# Mutating a minibinder against a bacterial cytidylyltransferase

Target sequence: MKQDLNKNVSAIIVAGGSSTRMGFDKIFAKLGDKSVIEHSICAFLNCDFINDIILVINENTATQLDELIVSMKTDIEIKIVLGGETRKNSVNNGLKKLDQSCDFVAIHDGARPWINPRQIQRVLQEAKKIGAAASGRPLTDTIKKCDNNNIVSESISRENVWAMETPQIFDREIITQAYDEILKKNIEVTDEVSAVTYFGKPVKIVQNEWINPKVTFPEDLNLIAPS

Starting binder sequence: NEEAKRKLFILFLQISLILKGRGQYDKAEELQKVFLEAKSGGKEEAENFLETLKEVLKERGVDYEDVKEKVKEFFEEMKQ

In silico complex, binder last:
Amino acid sequence: MKQDLNKNVSAIIVAGGSSTRMGFDKIFAKLGDKSVIEHSICAFLNCDFINDIILVINENTATQLDELIVSMKTDIEIKIVLGGETRKNSVNNGLKKLDQSCDFVAIHDGARPWINPRQIQRVLQEAKKIGAAASGRPLTDTIKKCDNNNIVSESISRENVWAMETPQIFDREIITQAYDEILKKNIEVTDEVSAVTYFGKPVKIVQNEWINPKVTFPEDLNLIAPS
Amino acid sequence: NEEAKRKLFILFLQISLILKGRGQYDKAEELQKVFLEAKSGGKEEAENFLETLKEVLKERGVDYEDVKEKVKEFFEEMKQ
């Protein structure tokens, strides 16, 4: 008898960025009772369609993350994978560890702890329709193009311009083939959407209804000490 | 005014994660709605956000010294 499993998504959480400017790894900073990375993981654990989680990390954080994973006491398998020198290499290392039973891959920045599980579900729903979808927001700040001396050269229309976020969710075959191609041709990409569009597949942006910033500066980590 | 908006955003981010970490997503979403109104509005909308925040803190017993102090600092800045 074949079981009908709703768990059809492997999640790759990229947590091994350069943080040397901050003097410590920002993903372990506490925000309330949980670290940045723990908040990010918990958002995915709150989705009933997640089969497994692959944490892509740098070597310096592996022991701390092992201890964290044990403390979380979840039935969901969480694998640790070492990242590479670039986001492209780190995501590829995660792709090599996908559960063979999952048809979809979610890729998320570990430094985005504010992600709402309902947005993850909305992005997945659109990825199921056309093969690829990503979280995003309409661009709200005025933007300018400048020359090499930071002198304004033109104003840029914000119409139909989106600020990209994660998660970015893909049909497994699409993202795997896109990454095979960009690696073979040594194409540089800034995110997984760029790899898929380079591969020639459309990507739907799903507007995020919840604030979902990336932790990038020490001031974003103005932490509340436990009382 | 720009510094006050930044402090308001940081305060919202901190409390939102505390609520989410305690499983209170509905309250975090309510707080976000009031915050977005305060971000796009004037003094009245900012005061409404601070009053909502005070209520959320009392209701949940999320009463950290740092949070209380930041609310008071922000409230005093908004009066300038």
């Amino acid at each position: 008898m074949k079981q009908d499993l709703n768990k059809n998504v492997s999640a790759i959480i990229v947590a091994g960025g350069s943080s040397t400017r901050m003097g410590f790894d920002k993903i372990f900073a506490k925000l309330g009772d949980k670290s940045v990375i723990e908040h990010s993981i918990c958002a995915f654990l709150n989705c009933d369609f997640i089969n497994d989680i692959i944490l892509v990390i740098n070597e310096n954080t592996a022991t701390q993350l092992d201890e964290l994973i044990v403390s979380m006491k979840t039935d969901i398998e969480i694998k640790i994978v070492l990242g590479g020198e670039t986001r492209k290499n780190s995501v590829n290392n995660g792709l090599k560890k996908l559960d063979q039973s999952c048809d979809f891959v979610a890729i998320h920045d570990g430094a985005r702890p504010w992600i709402n599980p309902r947005q993850i579900q909305r992005v997945l729903q659109e990825a199921k329709k056309i093969g690829a979808a990503a979280s995003g927001r309409p661009l709200t700040d005025t933007i300018k193009k400048c020359d090499n001396n930071n002198i304004v050269s033109e104003s840029i229309s914000r119409e139909n311009v989106w600020a990209m976020e994660t998660p970015q969710i893909f049909d497994r075959e699409i993202i795997t083939q896109a990454y095979d191609e960009i690696l073979k041709k040594n194409i540089e990409v800034t995110d997984e959407v760029s790899a898929v569009t380079y591969f020639g597949k459309p990507v739907k942006i799903v507007q995020n209804e919840w604030i979902n910033p990336k932790v990038t500066f020490p001031e974003d980590l103005n932490l509340i000490a436990p009382s | 005014n720009e510094e006050a908006k930044r402090k308001l955003f940081i305060l919202f981010l901190q409390i939102s994660l505390i609520l989410k970490g305690r499983g209170q997503y509905d309250k975090a979403e309510e707080l976000q709605k009031v915050f977005l109104e305060a971000k796009s509005g004037g003094k009245e909308e900012a005061e409404n956000f601070l009053e909502t925040l005070k209520e959320v803190l009392k209701e949940r017993g999320v009463d950290y010294e740092d949070v209380k102090e930041k609310v008071k600092e922000f409230f005093e800045e908004m009066k300038q």

The target is bacterial 2-C-methyl-D-erythritol 4-phosphate cytidylyltransferase. Its site combines hydrophobic residues, including Leu31, Trp114, Trp210, Ile211 and Ile224, with polar ones such as Asp33, Asn116 and Arg118. The 80-residue binder meets it mainly through its first two helices.

All structures and outcomes here are computed, and none has been checked by experiment. Each mutant is made from the best design so far, called the incumbent.

## 1. Q32Y

Is Q32Y predicted to bind better than the starting design?

Result: No, it is a predicted step backward. Binder Gln32, in helix 2, hydrogen-bonds to the backbone of target Glu209 and Ile211 while resting against Trp210 and Ile211. The mutant cannot be placed reliably on the target, possibly because a bulky phenol cannot reproduce the bonds of an amide.

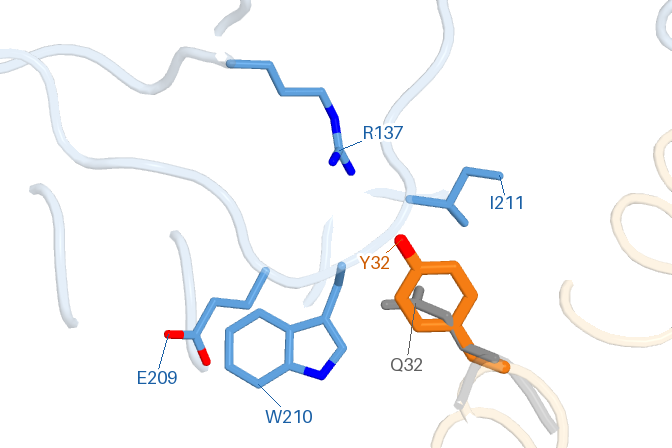
Q32Y near target Glu209, Trp210 and Ile211, with the old side chain gray, the new one orange and target residues blue. Each close-up shows one of several predicted models, with close polar atoms joined by dashes; the discussion ignores those that don't recur across predictions.

## 2. E29R

Better, worse or a tie: what is the prediction for E29R?

Result: Worse. Binder Glu29, in helix 2, forms a salt bridge with target Arg118 and hydrogen-bonds to Asn116 and Trp210. No dependable pose emerges with arginine, whose positive charge probably turns attraction to Arg118 into repulsion.

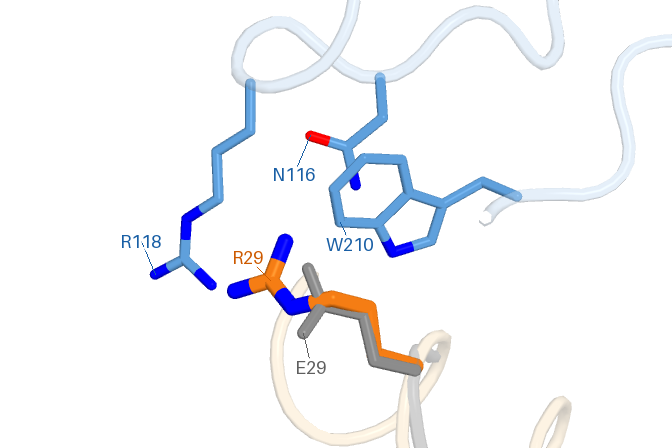
E29R with target Asn116, Arg118 and Trp210.

## 3. Q14D/I15M

True or false: Q14D/I15M costs some predicted binding?

Result: True, predicted binding is lost. In binder helix 1, Gln14 lies against target Ile224, which Ile15 only grazes. The mutant's placement is uncertain. A charged aspartate may suit that hydrophobic neighbour poorly, but the two mutations cannot be separated.

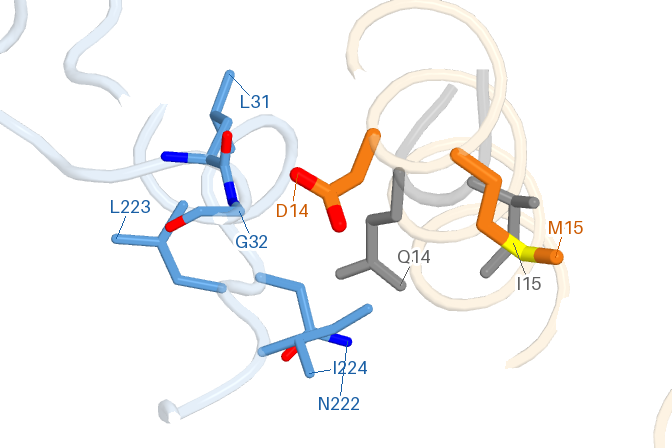
Q14D/I15M with target Leu31, Leu223 and Ile224.

## 4. I15W/K70Y

Does I15W/K70Y improve on the incumbent's modelled binding?

Result: No, modelled binding declines. Binder Ile15 brushes target Ile224, and binder Lys70, in helix 4, brushes Asn222 and Leu223. Large aromatic rings might crowd this edge, though without a trustworthy pose that remains a guess.

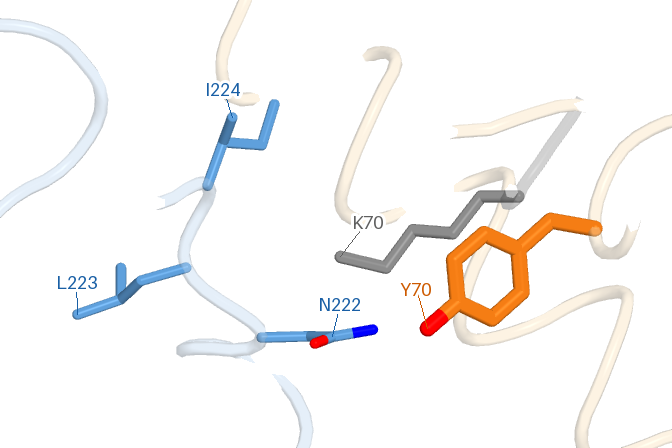
K70Y with target Asn222, Leu223 and Ile224.

## 5. R22F/Q32F

Should the prediction for R22F/Q32F read better, worse or tie?

Result: Worse. Binder Arg22, in helix 1, lightly touches target Asp33, and phenylalanine removes its complementary charge. At binder position 32, a phenyl ring cannot make glutamine's bonds to the target backbone. Either loss could explain why no convincing complex appears.

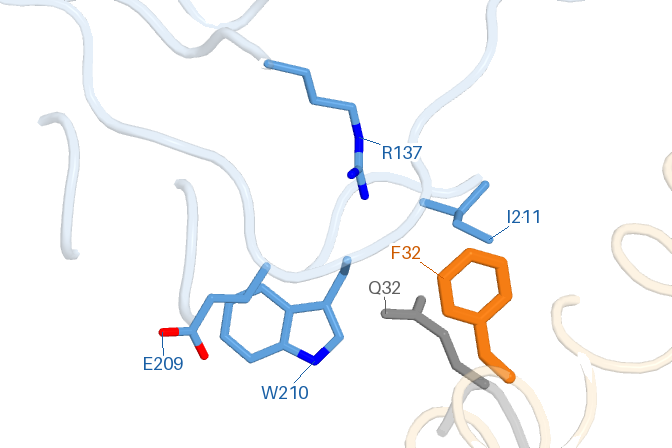
Q32F with target Glu209, Trp210 and Ile211.

## 6. F12R/F35M

True or false: F12R/F35M weakens predicted binding?

Result: True, predicted binding weakens. Binder Phe12 in helix 1 and Phe35 in helix 2 both press against target Ile211. The mutant has no reliable pose. Trading two rings for a charge and a flexible chain plausibly disrupts this hydrophobic cluster.

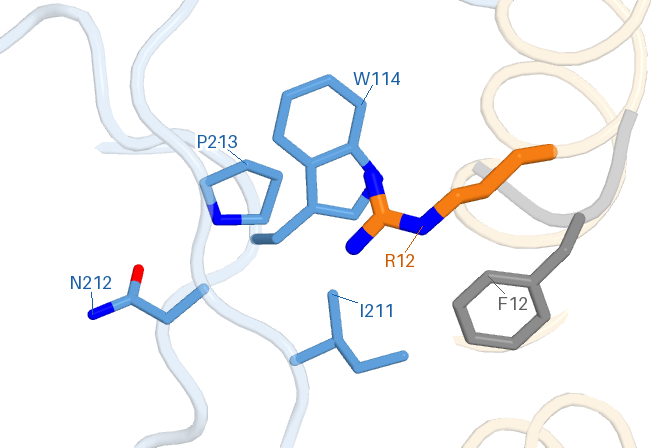
F12R with target Trp114, Ile211 and Pro213.

## 7. V62A

Is V62A expected to bind better than the incumbent?

Result: Yes, it is a predicted improvement and becomes the incumbent. Neither valine nor alanine at this binder loop position keeps a steady hold on the target. Elsewhere, binder Glu29 loses its hydrogen bond to target Trp210. The contacts do not explain the gain.

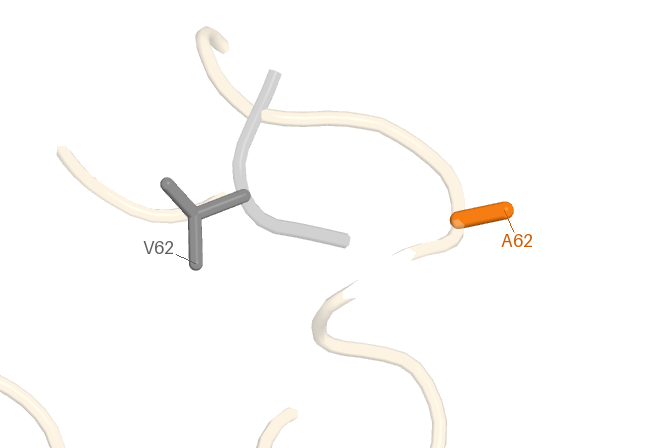
V62A, with no target residue near enough to draw.

## 8. R6Y/R60Y

How does R6Y/R60Y fare in prediction: better, worse or tied?

Result: Better, and both mutations carry forward. Binder position 6, in helix 1, skims target Asp220 before and after, while position 60, in helix 3, makes no lasting contact. However, binder loop residue Tyr64 gains a hydrogen bond to target Asp33 and packing against Gly32 and Ile224. The benefit may be indirect, and neither mutation can claim it alone.

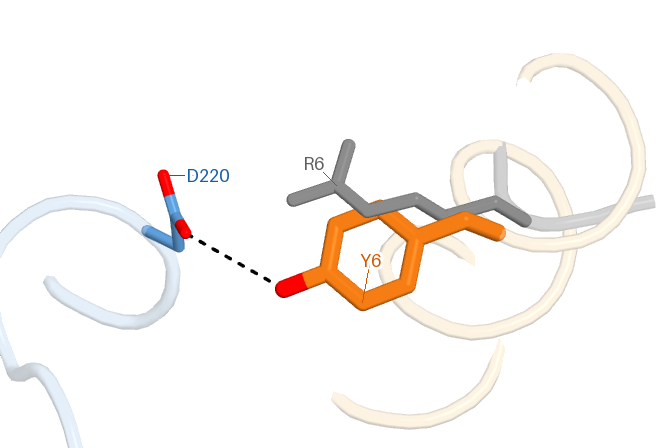
R6Y with target Asp220.

## 9. A62V

True or false: A62V sacrifices some computed binding?

Result: True, computed binding drops, so Ala62 stays. Unlike alanine, the restored valine rests on target Ile224, and the binder shifts. Helix 1 gains packing on target Ile211, Asn222 and Leu223, but binder Gln32 and Phe35 stop packing against Ile211, and Tyr64 leaves target Gly32. The new contact seems to come at the price of a poorer overall fit.

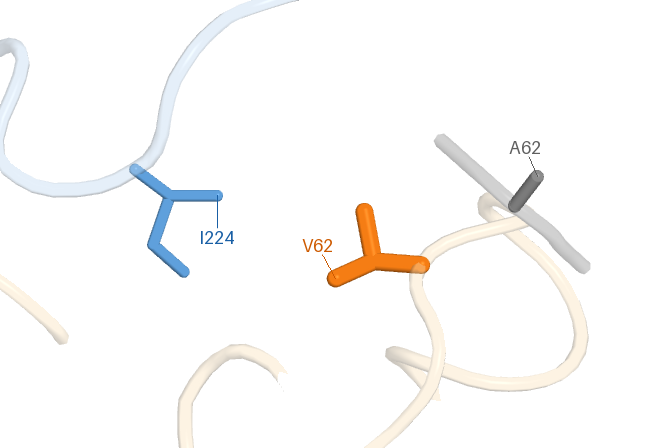
A62V with target Ile224.

## 10. L17D/Q32M

Is L17D/Q32M a predicted improvement over the incumbent?

Result: No, it is a large predicted step backward. Binder Leu17, in helix 1, nestles among target Leu31, His39, Pro113 and Trp114. Aspartate would bring a charge into that largely nonpolar patch, while Met32 lacks the amide that bonds to the target backbone. Both may contribute, and the mutant's pose is unresolved.

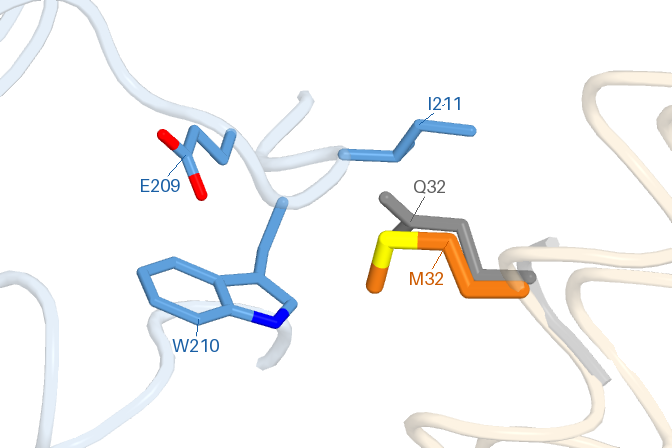
Q32M with target Glu209, Trp210 and Ile211.

## 11. I10L/L17A

Which prediction fits I10L/L17A: better, worse or tie?

Result: Better, making this the incumbent. Binder Ala17 keeps only target Leu31 from leucine's former partners. Position 10, also in helix 1, goes from grazing target Asp220 and Leu221 to grazing Asp220, Leu223 and Ile224. Binder Tyr64 moves its packing from target Ile224 and Pro226 to Asp33. A smaller residue 17 may let the helix settle more comfortably, although Leu10 could also be responsible.

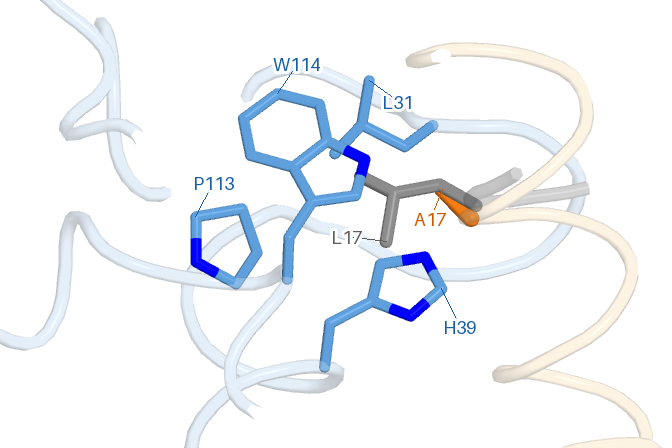
L17A with target Leu31, His39, Pro113 and Trp114.

## 12. K20M/F35Y

True or false: K20M/F35Y gives up some predicted binding?

Result: False; predicted binding rises, and both mutations are kept. In binder helix 1, Lys20's hydrogen bond to the backbone of target Trp114 gives way to methionine packing against that residue. Binder Tyr35 keeps phenylalanine's contact with target Ile211.

Elsewhere, binder Tyr25 swaps its hydrogen bond to target Asn46 for packing, while binder Phe9 and Ile18 let go of Ile211 and Gly32, respectively. Methionine is a plausible partner for tryptophan, but its contribution is not isolated.

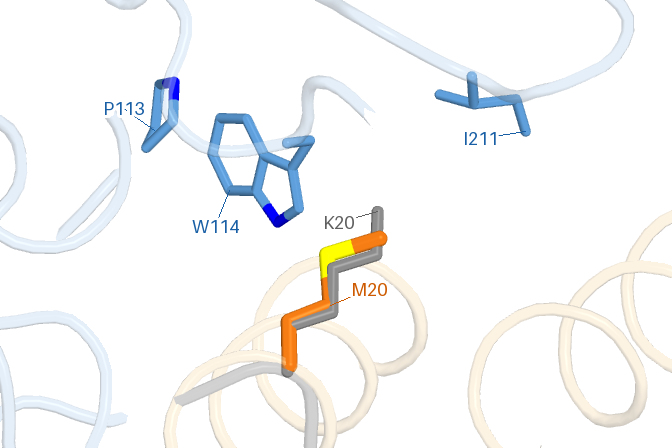
K20M with target Pro113, Trp114 and Ile211.

## 13. Q32Y

Does Q32Y improve the modelled binding of this incumbent?

Result: No, modelled binding is far worse. Binder Tyr32 still lies against target Trp210 and Ile211, but the backbone hydrogen bonds disappear. Binder Phe12 and Ala28 gain contact with Trp210, and Ser16 bonds to target Trp114. Meanwhile, binder Leu13, Glu29 and Tyr35 lose packing on target Pro213, Arg118 and Ile211, respectively. The new contacts apparently cannot replace glutamine's bonds.

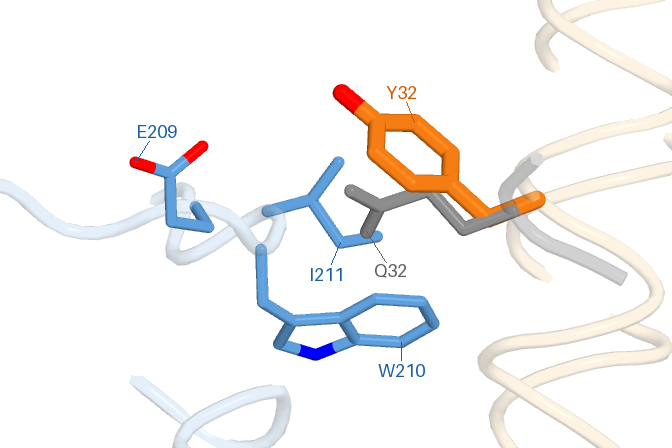
Q32Y with target Glu209, Trp210 and Ile211.

## 14. E69K

Is E69K predicted to be better, worse or a tie?

Result: A tie, so the incumbent stays. Binder position 69, in helix 4, has no persistent target contact with either side chain, which probably explains why reversing its charge matters little.

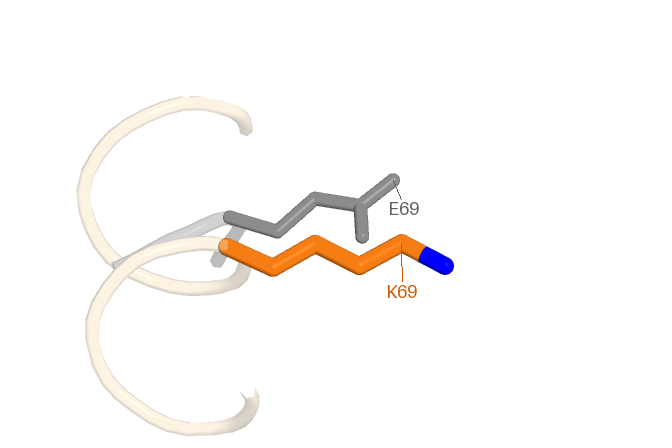
E69K, with no target residue near enough to draw.

## 15. Q14L/Q32D

True or false: Q14L/Q32D reduces expected binding?

Result: True, expected binding falls. Binder Gln14 by now hydrogen-bonds to the backbone of target Ile224, whereas leucine merely brushes Leu31, Gly32 and Ile224. The shorter Asp32 keeps its packing and the bond to target Ile211 but loses the one to Glu209.

Binder Leu10 and Lys70 gain packing around target Ile224, while Tyr64 loses its packing on Asp33. Neither replacement side chain can donate a hydrogen bond, so either may be at fault.

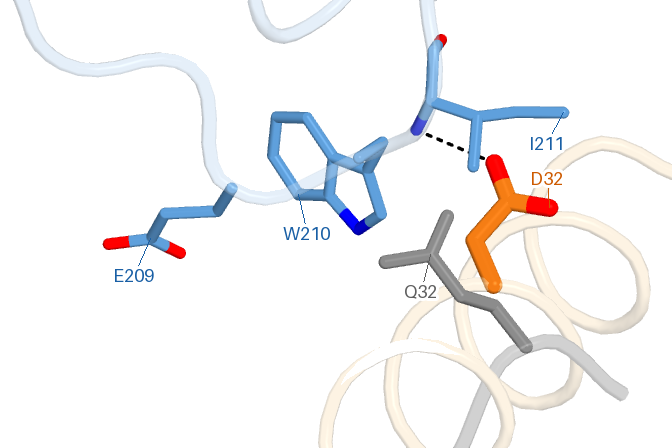
Q32D with target Glu209, Trp210 and Ile211.

## 16. A17Q

Is A17Q predicted to bind better than the incumbent?

Result: No, the prediction is far worse. Binder Gln17 keeps alanine's contacts with target Leu31 and Trp114, reaches His39 and Pro113, and hydrogen-bonds to His39, Trp114 and the Pro113 backbone. Binder Phe9 regains target Ile211, but Tyr35 loses it, and Tyr64 parts from target Asp33. Accommodating a longer, polar side chain here may cost more than its bonds repay.

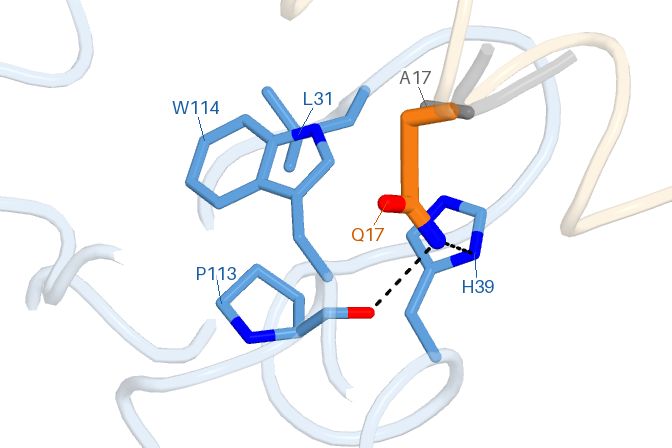
A17Q with target Leu31, His39, Pro113 and Trp114.

## What this target wants

The best design is mutant 12, which carries R6Y/I10L/L17A/K20M/F35Y/R60Y/V62A. Its interface is modelled with confidence, and its predicted binding is far better than the starting design's.

Final sequence: NEEAKYKLFLLFLQISAILMGRGQYDKAEELQKVYLEAKSGGKEEAENFLETLKEVLKEYGADYEDVKEKVKEFFEEMKQ

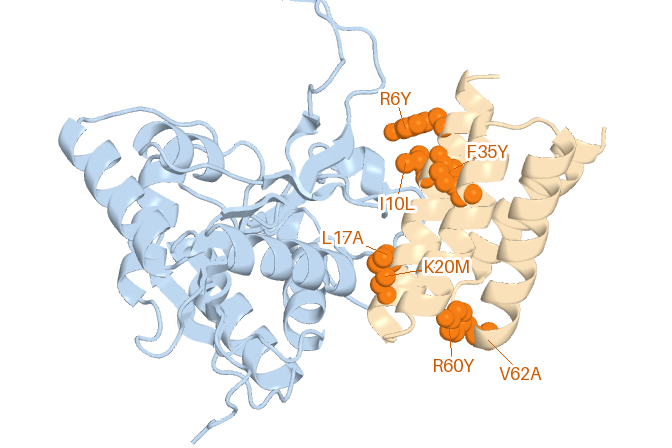
The final complex, with the target pale blue, the binder pale orange and side chains that differ from the start as orange spheres.

The predictions favor glutamine at binder position 32, bonding to the backbone of target Glu209 and Ile211, and an acidic residue at 29, facing Arg118. With less direct support, they favor Gln14 beside target Ile224 and aromatic rings at 12 and 35 against Ile211. Around target Trp114 they favor a nonpolar face made of binder Leu13, a small Ala17 and Met20. In the binder loop, alanine is preferred to valine at 62, and the best design meets target Asp33 with Tyr64 and with Arg22 from helix 1.

The predictions argue against replacing Gln32, reversing the charge at 29, or putting a polar side chain at 17. They also caution against adding contacts at one position when established ones are lost elsewhere.